The surface this binder covers lies on a STAS/SEC14 domain-containing protein from Alphaproteobacteria. It is mostly helical, with a few loop residues, and mixes oily side chains with polar and charged ones.

Target: MSLVSGIKLVNSSGYDQHLFGASGRMNIDEYFSWEWKELANKSCLYVAPQGTADNKRWIAFFEQVADSFPDGDAFVIVDVRGIEEKIDLEGFKGIIDILKRHGAESAHFAVITTDQFHKLTADIFQRLATASGFNLSIVVFLSEDSATDWLIEEIEKH

Starting binder: MPRKAELKREAEREGLLNSTQYRFVQSAIDVIEAEDPGGADADDDDFIVRILRSVLDRARRRRQ

Computed backbone of the complex, before any changes:
């Protein structure tokens, strides 16, 4: 949004005072460990929050990385083992809106967690995304290996 | 709906109202109900009941 995107300044040591979404230049390295992995010839995002992650942090993260998704489908592994999840539905809708603005027609999230509550939240997010017409798959796994295997299967279907 | 209201009261009795997990669930219910303000969609009520039961079942298993 914002006609002033990119004006939100980064000082050399402390950008977190600029966690207003549009600049995309906030300190996501401080709050997330993330990398692009190639799975079945597709660029997939691996991301792990480094502490409690809320709406603002998740939105800031996706604002900064969404330009790097290939056109079409987004494939993401999210590792939230040992993390208190604080994202709510407003934050989730914000993430989906970001992906859609950058051309995603579907998104596939493999969530690595030992907390069964995350399975319930995945069901809720899928129900609400389906109601809005966005093709979303969220599946929960106990290990990175099983999450990766599932994501490869999803990529090979598309 | 009697079942939805009963489950909400049960969550109160279990002391869950301030838990992060229940607050997330209540937020989800609020969104669903706001997008269907007439409350006419029986499938939404069934989904809300399922959510509430899952949270209660989880809380009870953790107490054992």
């Amino acid at each position: 949004m914002s006609l002033v995107s990119g004006i939100k300044l980064v000082n050399s040591s402390g950008y977190d005072q600029h966690l207003f979404g549009a600049s995309g230049r906030m300190n996501i390295d401080e709050y997330f460990s993330w990398e692009w992995k190639e799975l079945a010839n597709k660029s997939c995002l691996y991301v792990a929050p480094q502490g409690t992650a809320d709406n603002k942090r998740w939105i800031a993260f996706f604002e900064q990385v969404a330009d790097s998704f290939p056109d079409g489908d987004a494939f993401v592994i999210v590792d939230v083992r040992g993390i208190e999840e604080k994202i709510d539905l407003e934050g989730f809708k914000g993430i989906i809106d970001i992906l859609k603005r950058h051309g995603a027609e579907s998104a596939h999230f493999a969530v690595i967690t030992t907390d069964q509550f995350h399975k319930l939240t995945a069901d809720i997010f899928q129900r609400l995304a389906t109601a809005s017409g966005f093709n979303l798959s969220i599946v929960v796994f106990l290990s990175e290996d099983s999450a990766t295997d599932w994501l490869i299967e999803e990529i090979e279907k598309h | 709906m009697p079942r939805k209201a009963e489950l909400k009261r049960e969550a109160e009795r279990e002391g869950l109202l301030n838990s992060t997990q229940y607050r997330f669930v209540q937020s989800a219910i609020d969104v669903i109900e706001a997008e269907d303000p007439g409350g006419a969609d029986a499938d939404d009520d069934d989904f809300i009941v399922r959510i509430l039961r899952s949270v209660l079942d989880r809380a009870r298993r953790r107490r054992q």

The patch takes in the target's Ile87 to Leu89 and a stretch from Asp115 to Ala131. The helical minibinder is 64 residues long, so any higher number belongs to the target. All structures and outcomes here are computed, and none comes from an experiment. Each round is compared with the best design so far, beginning with the starting binder, which the model cannot place with confidence.

## Round 1: A28L

Ala28, in binder helix 2, has no reliable contacts yet. Is A28L a gain or a loss for binding?

Prediction: Seemingly a loss. The placement stays uncertain, so contacts cannot explain why. We keep alanine.

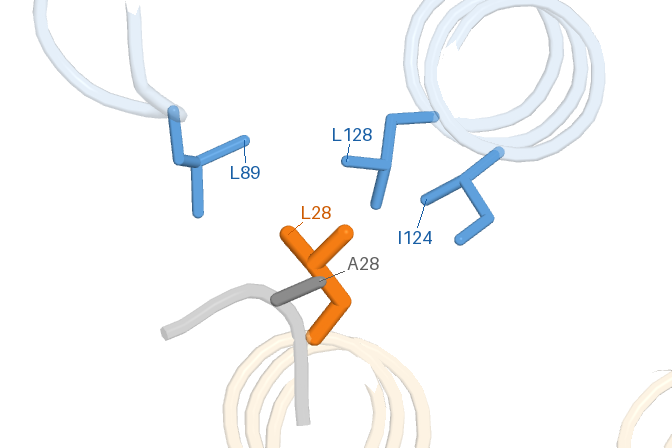
A28L near Leu89, Ile124 and Leu128, with the old side chain gray, the new one orange and target residues blue. Throughout, dashed lines are the polar contacts of just the one model drawn; the discussion ignores those that don't recur across predictions.

## Round 2: D43Y

Asp43, in helix 3, also has no known partner. Does D43Y compromise binding?

Prediction: Yes, binding is compromised. There is still no trustworthy pose to interpret, and aspartate stays.

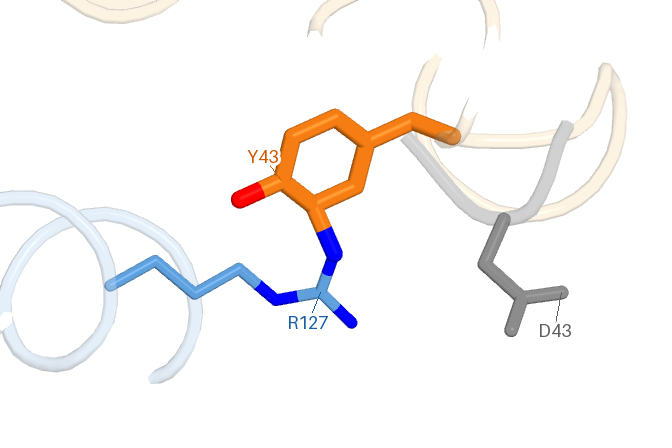
D43Y near Arg127, with the old binder overlaid on the new pose.

## Round 3: R58Y

Arg58 lies farther along helix 3, likewise without reliable contacts. Does R58Y help, hurt or make no difference?

Prediction: It helps greatly. The binder now has a defined pose, with Tyr58 hydrogen bonding to the target's Asp115 and resting against Gln116 and Phe117. Tyrosine probably suits this mixed spot because it pairs a ring for packing with a hydroxyl for bonding. This becomes the best design so far.

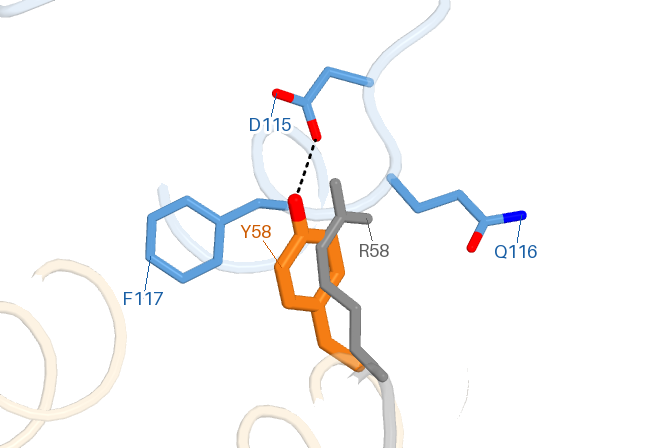
R58Y with Asp115, Gln116 and Phe117.

## Round 4: R9A

Arg9, in helix 1, makes no lasting contact with the target. Does R9A hold on as well as before?

Prediction: Yes, about as well. Alanine makes no contact either, which likely explains the tie. We keep arginine.

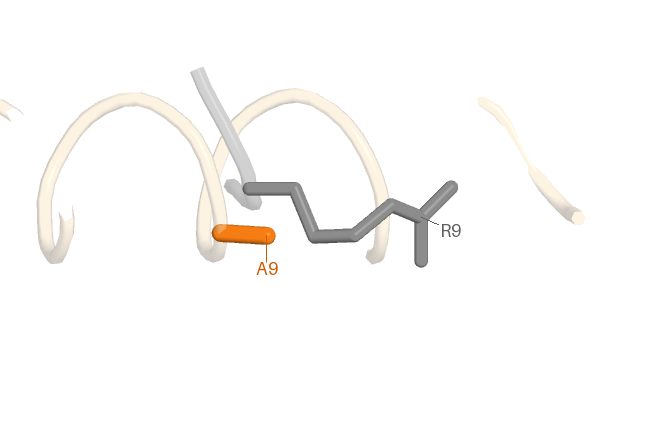
R9A, with no target residue nearby.

## Round 5: Q21R

Gln21, in helix 2, leans on the target's Phe117. Is Q21R a gain or a loss?

Prediction: Seemingly a large loss. Arginine still meets Phe117, so the contacts offer no clear cause, though its extra length or charge may fit poorly. Glutamine stays.

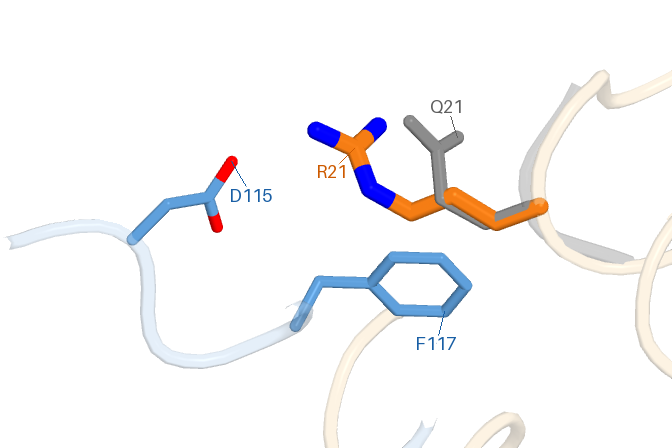
Q21R with Asp115 and Phe117.

## Round 6: F47L

Phe47, in helix 3, lies against the target's Ile124 and Arg127. Does F47L compromise binding?

Prediction: Yes, severely. The model can no longer place the binder reliably. Leucine is hydrophobic too, but probably cannot replace a broad, flat ring against isoleucine and the long arginine side chain. We discard it.

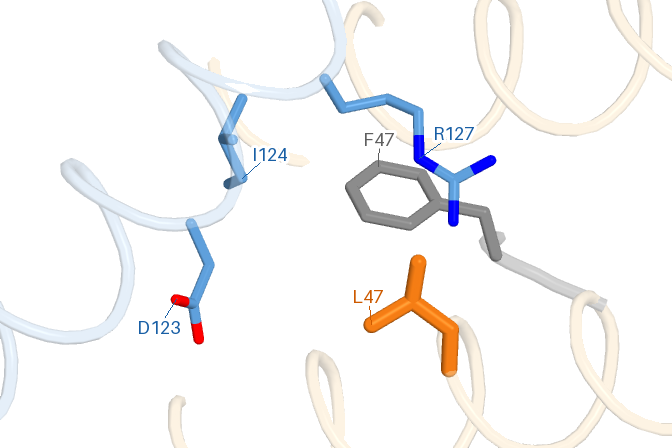
F47L with Asp123, Ile124 and Arg127.

## Round 7: D44G+F47V

In helix 3, Asp44 forms a salt bridge with the target's Arg127, while Phe47 touches Arg127 and Ile124. Does D44G+F47V help, hurt or change nothing?

Prediction: It hurts badly. The pose becomes uncertain. A charge and a ring disappear together, so this round cannot divide the blame. Neither substitution is kept.

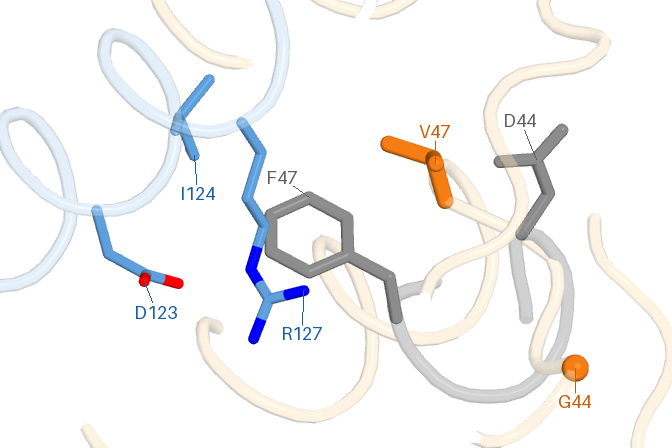
D44G+F47V with Asp123, Ile124 and Arg127.

## Round 8: I32V

Ile32, in helix 2, nestles against the target's Leu128. Does I32V hold on as well?

Prediction: No, far less well. Valine is just one carbon smaller, yet the pose loses its definition, suggesting that isoleucine's full reach matters. Ile32 stays.

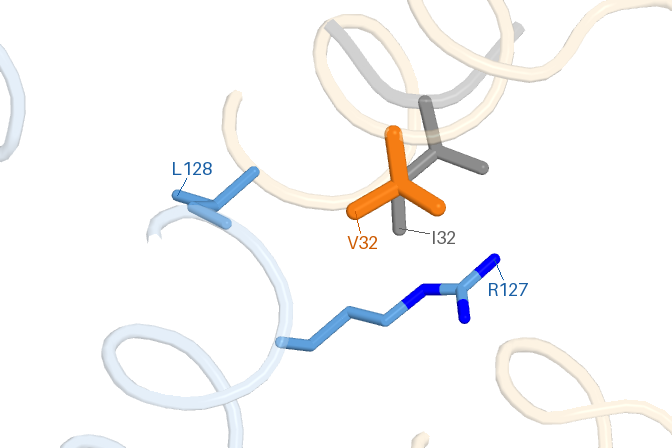
I32V with Arg127 and Leu128.

## Round 9: F24Y

Phe24, in helix 2, sits among the target's Asp88, Leu89, Phe117, Thr121, Ile124 and Phe125. Is F24Y a gain or a loss?

Prediction: Seemingly a large loss. Tyrosine keeps the same neighbors, and the binder's Val31 even gains contact with Leu128, so lost contacts are not the explanation. Burying a hydroxyl in this largely oily pocket may be costly. We keep phenylalanine.

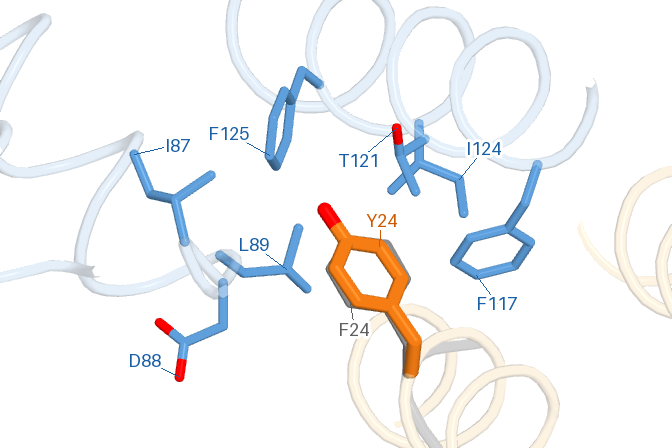
F24Y among Leu89, Phe117, Thr121, Ile124 and Phe125.

## Round 10: D44E

Asp44 pairs with the target's Arg127. Does D44E, which keeps the negative charge, compromise binding?

Prediction: Yes, severely. Glutamate forms no stable contact with the target. The salt bridge apparently depends on side-chain length as well as charge, and aspartate stays.

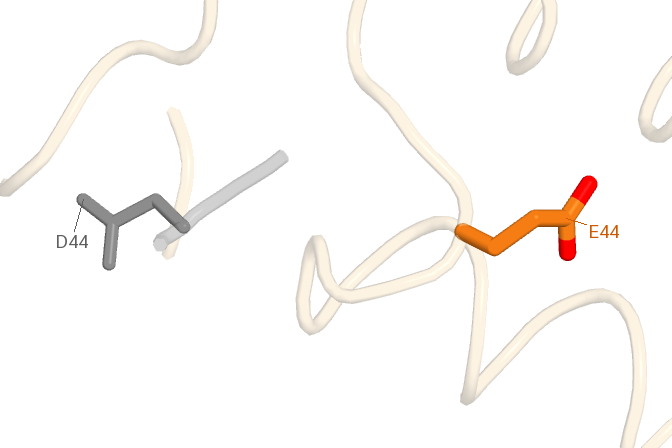
D44E, with the old binder overlaid on the new pose and no target residue nearby.

## Round 11: S27A+S54G

Ser27, in helix 2, grazes the target's Leu89, and Ser54, in helix 3, rests on Leu120. Does S27A+S54G help, hurt or make no difference?

Prediction: It helps. Ala27 still grazes Leu89, while Gly54 only brushes Leu120. Elsewhere on the binder, Val31 meets Leu128, Ile32 lies against Arg127, and Glu35 forms a salt bridge with Arg127. The binder's Arg50 also no longer sits near the like charge of Arg127.

Smaller side chains may let the helices settle more favorably, though neither substitution can be credited alone. Both carry forward in the new best design so far.

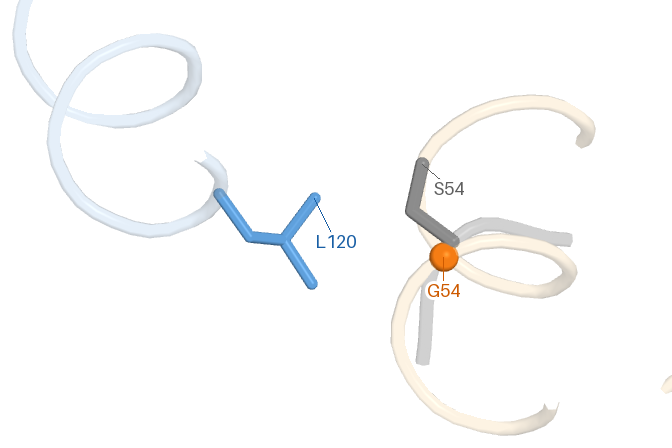
S54G with Leu120.

## Round 12: F47V

Phe47 now touches the target's Asp123 as well as Ile124 and Arg127. Does F47V hold on as well?

Prediction: No, far less well. As with leucine, the binder has no dependable pose, which again points to a need for the large ring. Phe47 stays.

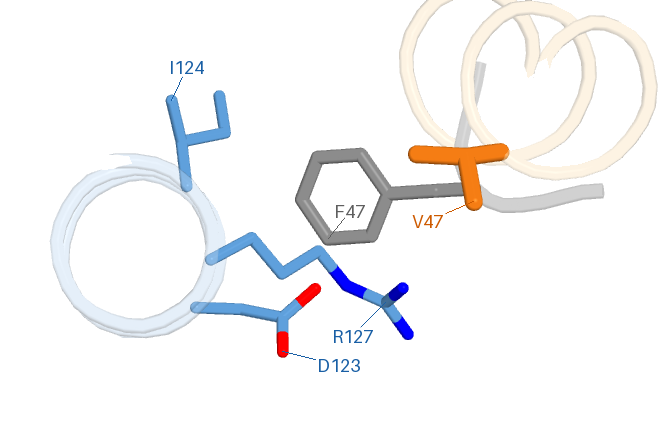
F47V with Asp123, Ile124 and Arg127.

## Round 13: N18D+D46A

Neither Asn18, in a binder loop, nor Asp46, in helix 3, consistently touches the target. Is N18D+D46A a gain or a loss?

Prediction: Seemingly neither. The replacements also stay out of contact, so moving this charge appears to matter little. Neither is adopted.

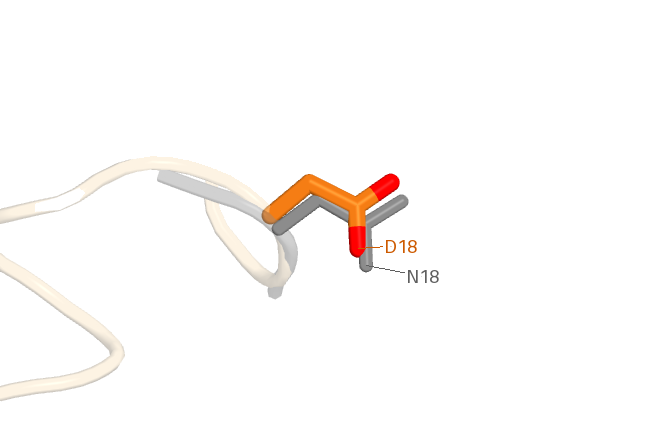
N18D, with no target residue nearby.

## Round 14: F24K

Phe24 fills the pocket that includes the target's Leu89, Phe117, Ile124 and Phe125. Does F24K compromise binding?

Prediction: Yes, severely. Lysine hydrogen bonds to the backbone of Ile87, but of the ring's partners it retains only Phe117. The binder's Ile32 and Glu35 also lose Arg127. One hydrogen bond seems poor compensation for so much hydrophobic packing, and we discard the substitution.

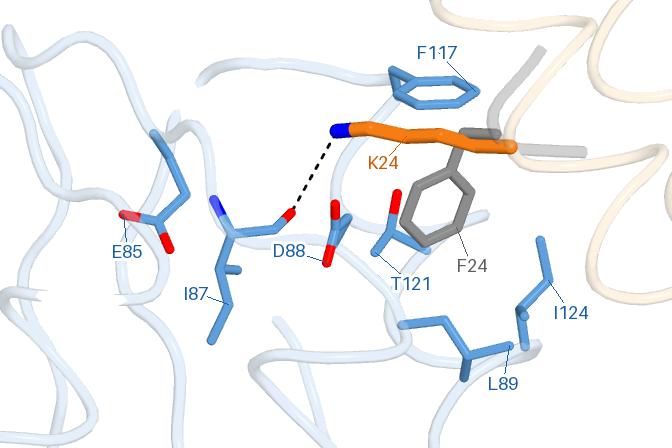
F24K with Ile87, Leu89, Phe117 and Ile124.

## Round 15: R23K

Arg23 is next to Phe24 in helix 2 but has no regular partner on the target. Does R23K help, hurt or change nothing?

Prediction: It is roughly neutral. Lysine preserves the charge and likewise finds no partner, the probable reason for the tie. Arginine stays.

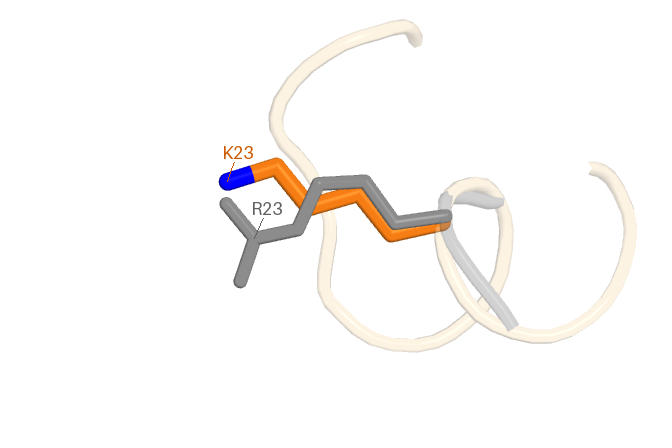
R23K, with no target residue nearby.

## Round 16: F24Y+D44P

Phe24 occupies its oily pocket, and Asp44 pairs with the target's Arg127. Does F24Y+D44P hold on as well?

Prediction: No, far less well. Tyr24 loses Ile124, and Pro44 only skims Arg127. The binder's Asp36 gains a salt bridge to that arginine, while Glu35 loses its own. F24Y was unfavorable alone in an earlier design, so proline's share is unclear. We keep neither.

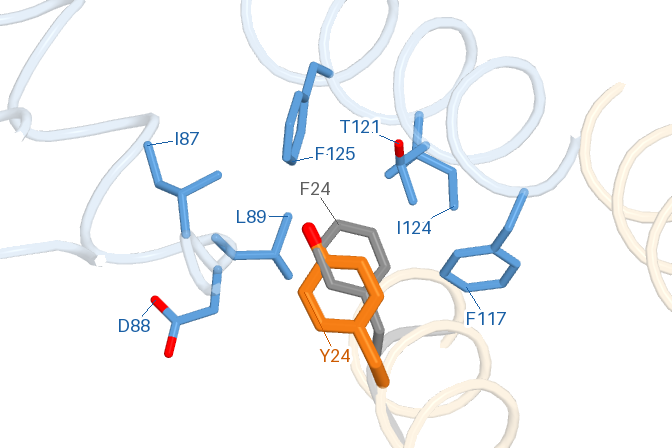
F24Y among Leu89, Phe117, Thr121, Ile124 and Phe125.

## Round 17: A40L

Ala40 lies in a binder loop, with no persistent target contact. Is A40L a gain or a loss?

Prediction: Seemingly a wash. The larger leucine apparently finds nothing on the target to lean on, and alanine stays.

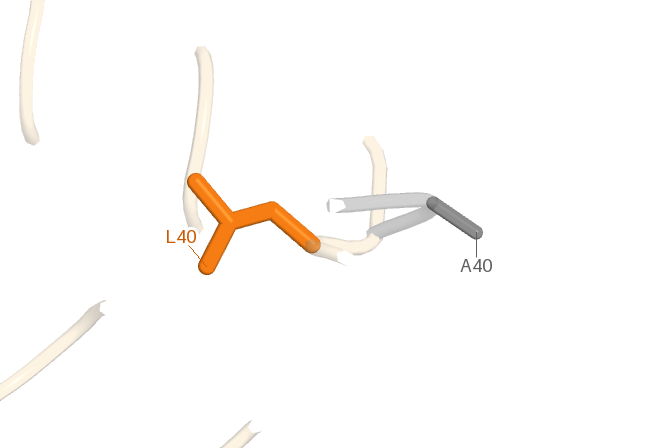
A40L, with no target residue nearby.

## Round 18: E14L

Glu14, in helix 1, does not engage the target. Does E14L compromise binding?

Prediction: No, binding is essentially intact. Leucine also stays off the interface. The binder's Phe47 loses touch with Asp123, suggesting that this contact is dispensable. We keep glutamate.

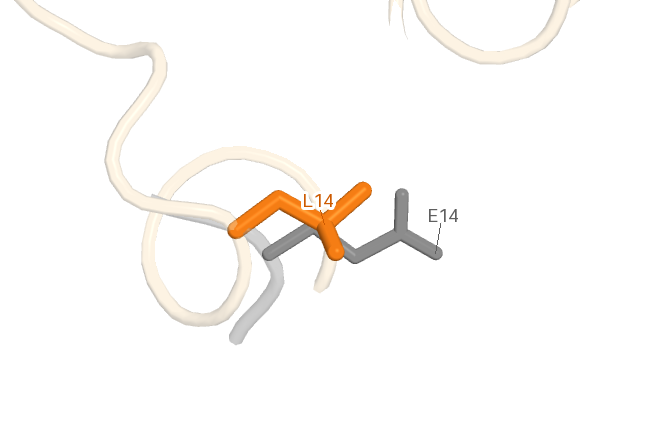
E14L, with no target residue nearby.

## Round 19: R9A

Arg9 still has no lasting target contact in the design carrying S27A+S54G. Does R9A help, hurt or make no difference here?

Prediction: It is roughly neutral again. Alanine remains out of contact, consistent with a position away from the interface, and is not adopted.

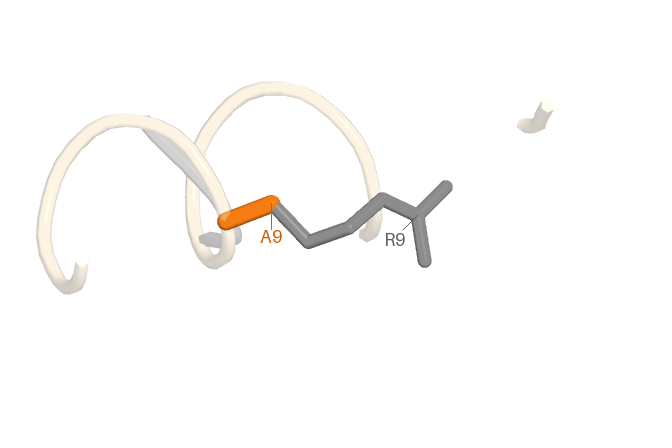
R9A, with no target residue nearby.

## What the target wants

The best design overall is R58Y+S27A+S54G, from round 11. It has a confidently modelled interface and is predicted to bind far better than the starting binder.

Final binder: MPRKAELKREAEREGLLNSTQYRFVQAAIDVIEAEDPGGADADDDDFIVRILRGVLDYARRRRQ

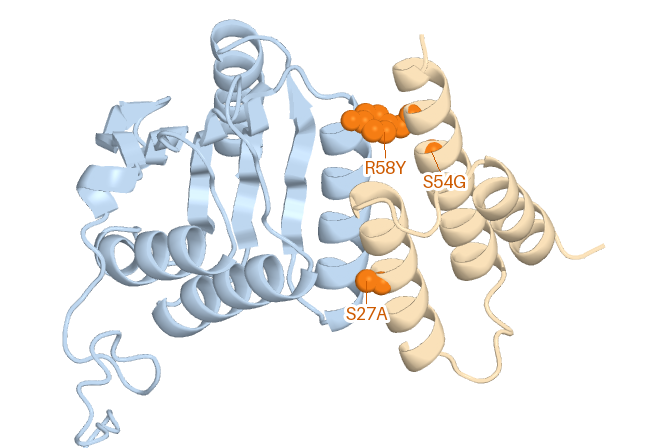
The final complex, with the target pale blue, the binder pale orange and the substituted side chains as orange spheres.

The predictions favor an interface built on binder helices 2 and 3, with three aromatic anchors. Phe24 fills the pocket around the target's Leu89, Phe117, Ile124 and Phe125, and Phe47 covers Ile124 and Arg127. Tyr58 packs against Gln116 and Phe117 while hydrogen bonding to Asp115.

Around these, the predictions favor glutamine over arginine at binder position 21, isoleucine over valine at 32, and the small pair Ala27 and Gly54. Alanine is preferred to leucine at 28, though that comparison lacked a reliable pose. The binder's Val31 and Ile51 add hydrophobic packing and Arg61 hydrogen bonds to Gln116, but none was varied.

The target's Arg127 appears to want acidic partners at the right distance, supplied by the binder's Asp44 and Glu35. The predictions argue against lengthening Asp44, putting a hydroxyl or a charge at position 24, or trading the ring at 47 for a smaller aliphatic side chain. The substitutions tried in helix 1 and the binder's loops make little predicted difference.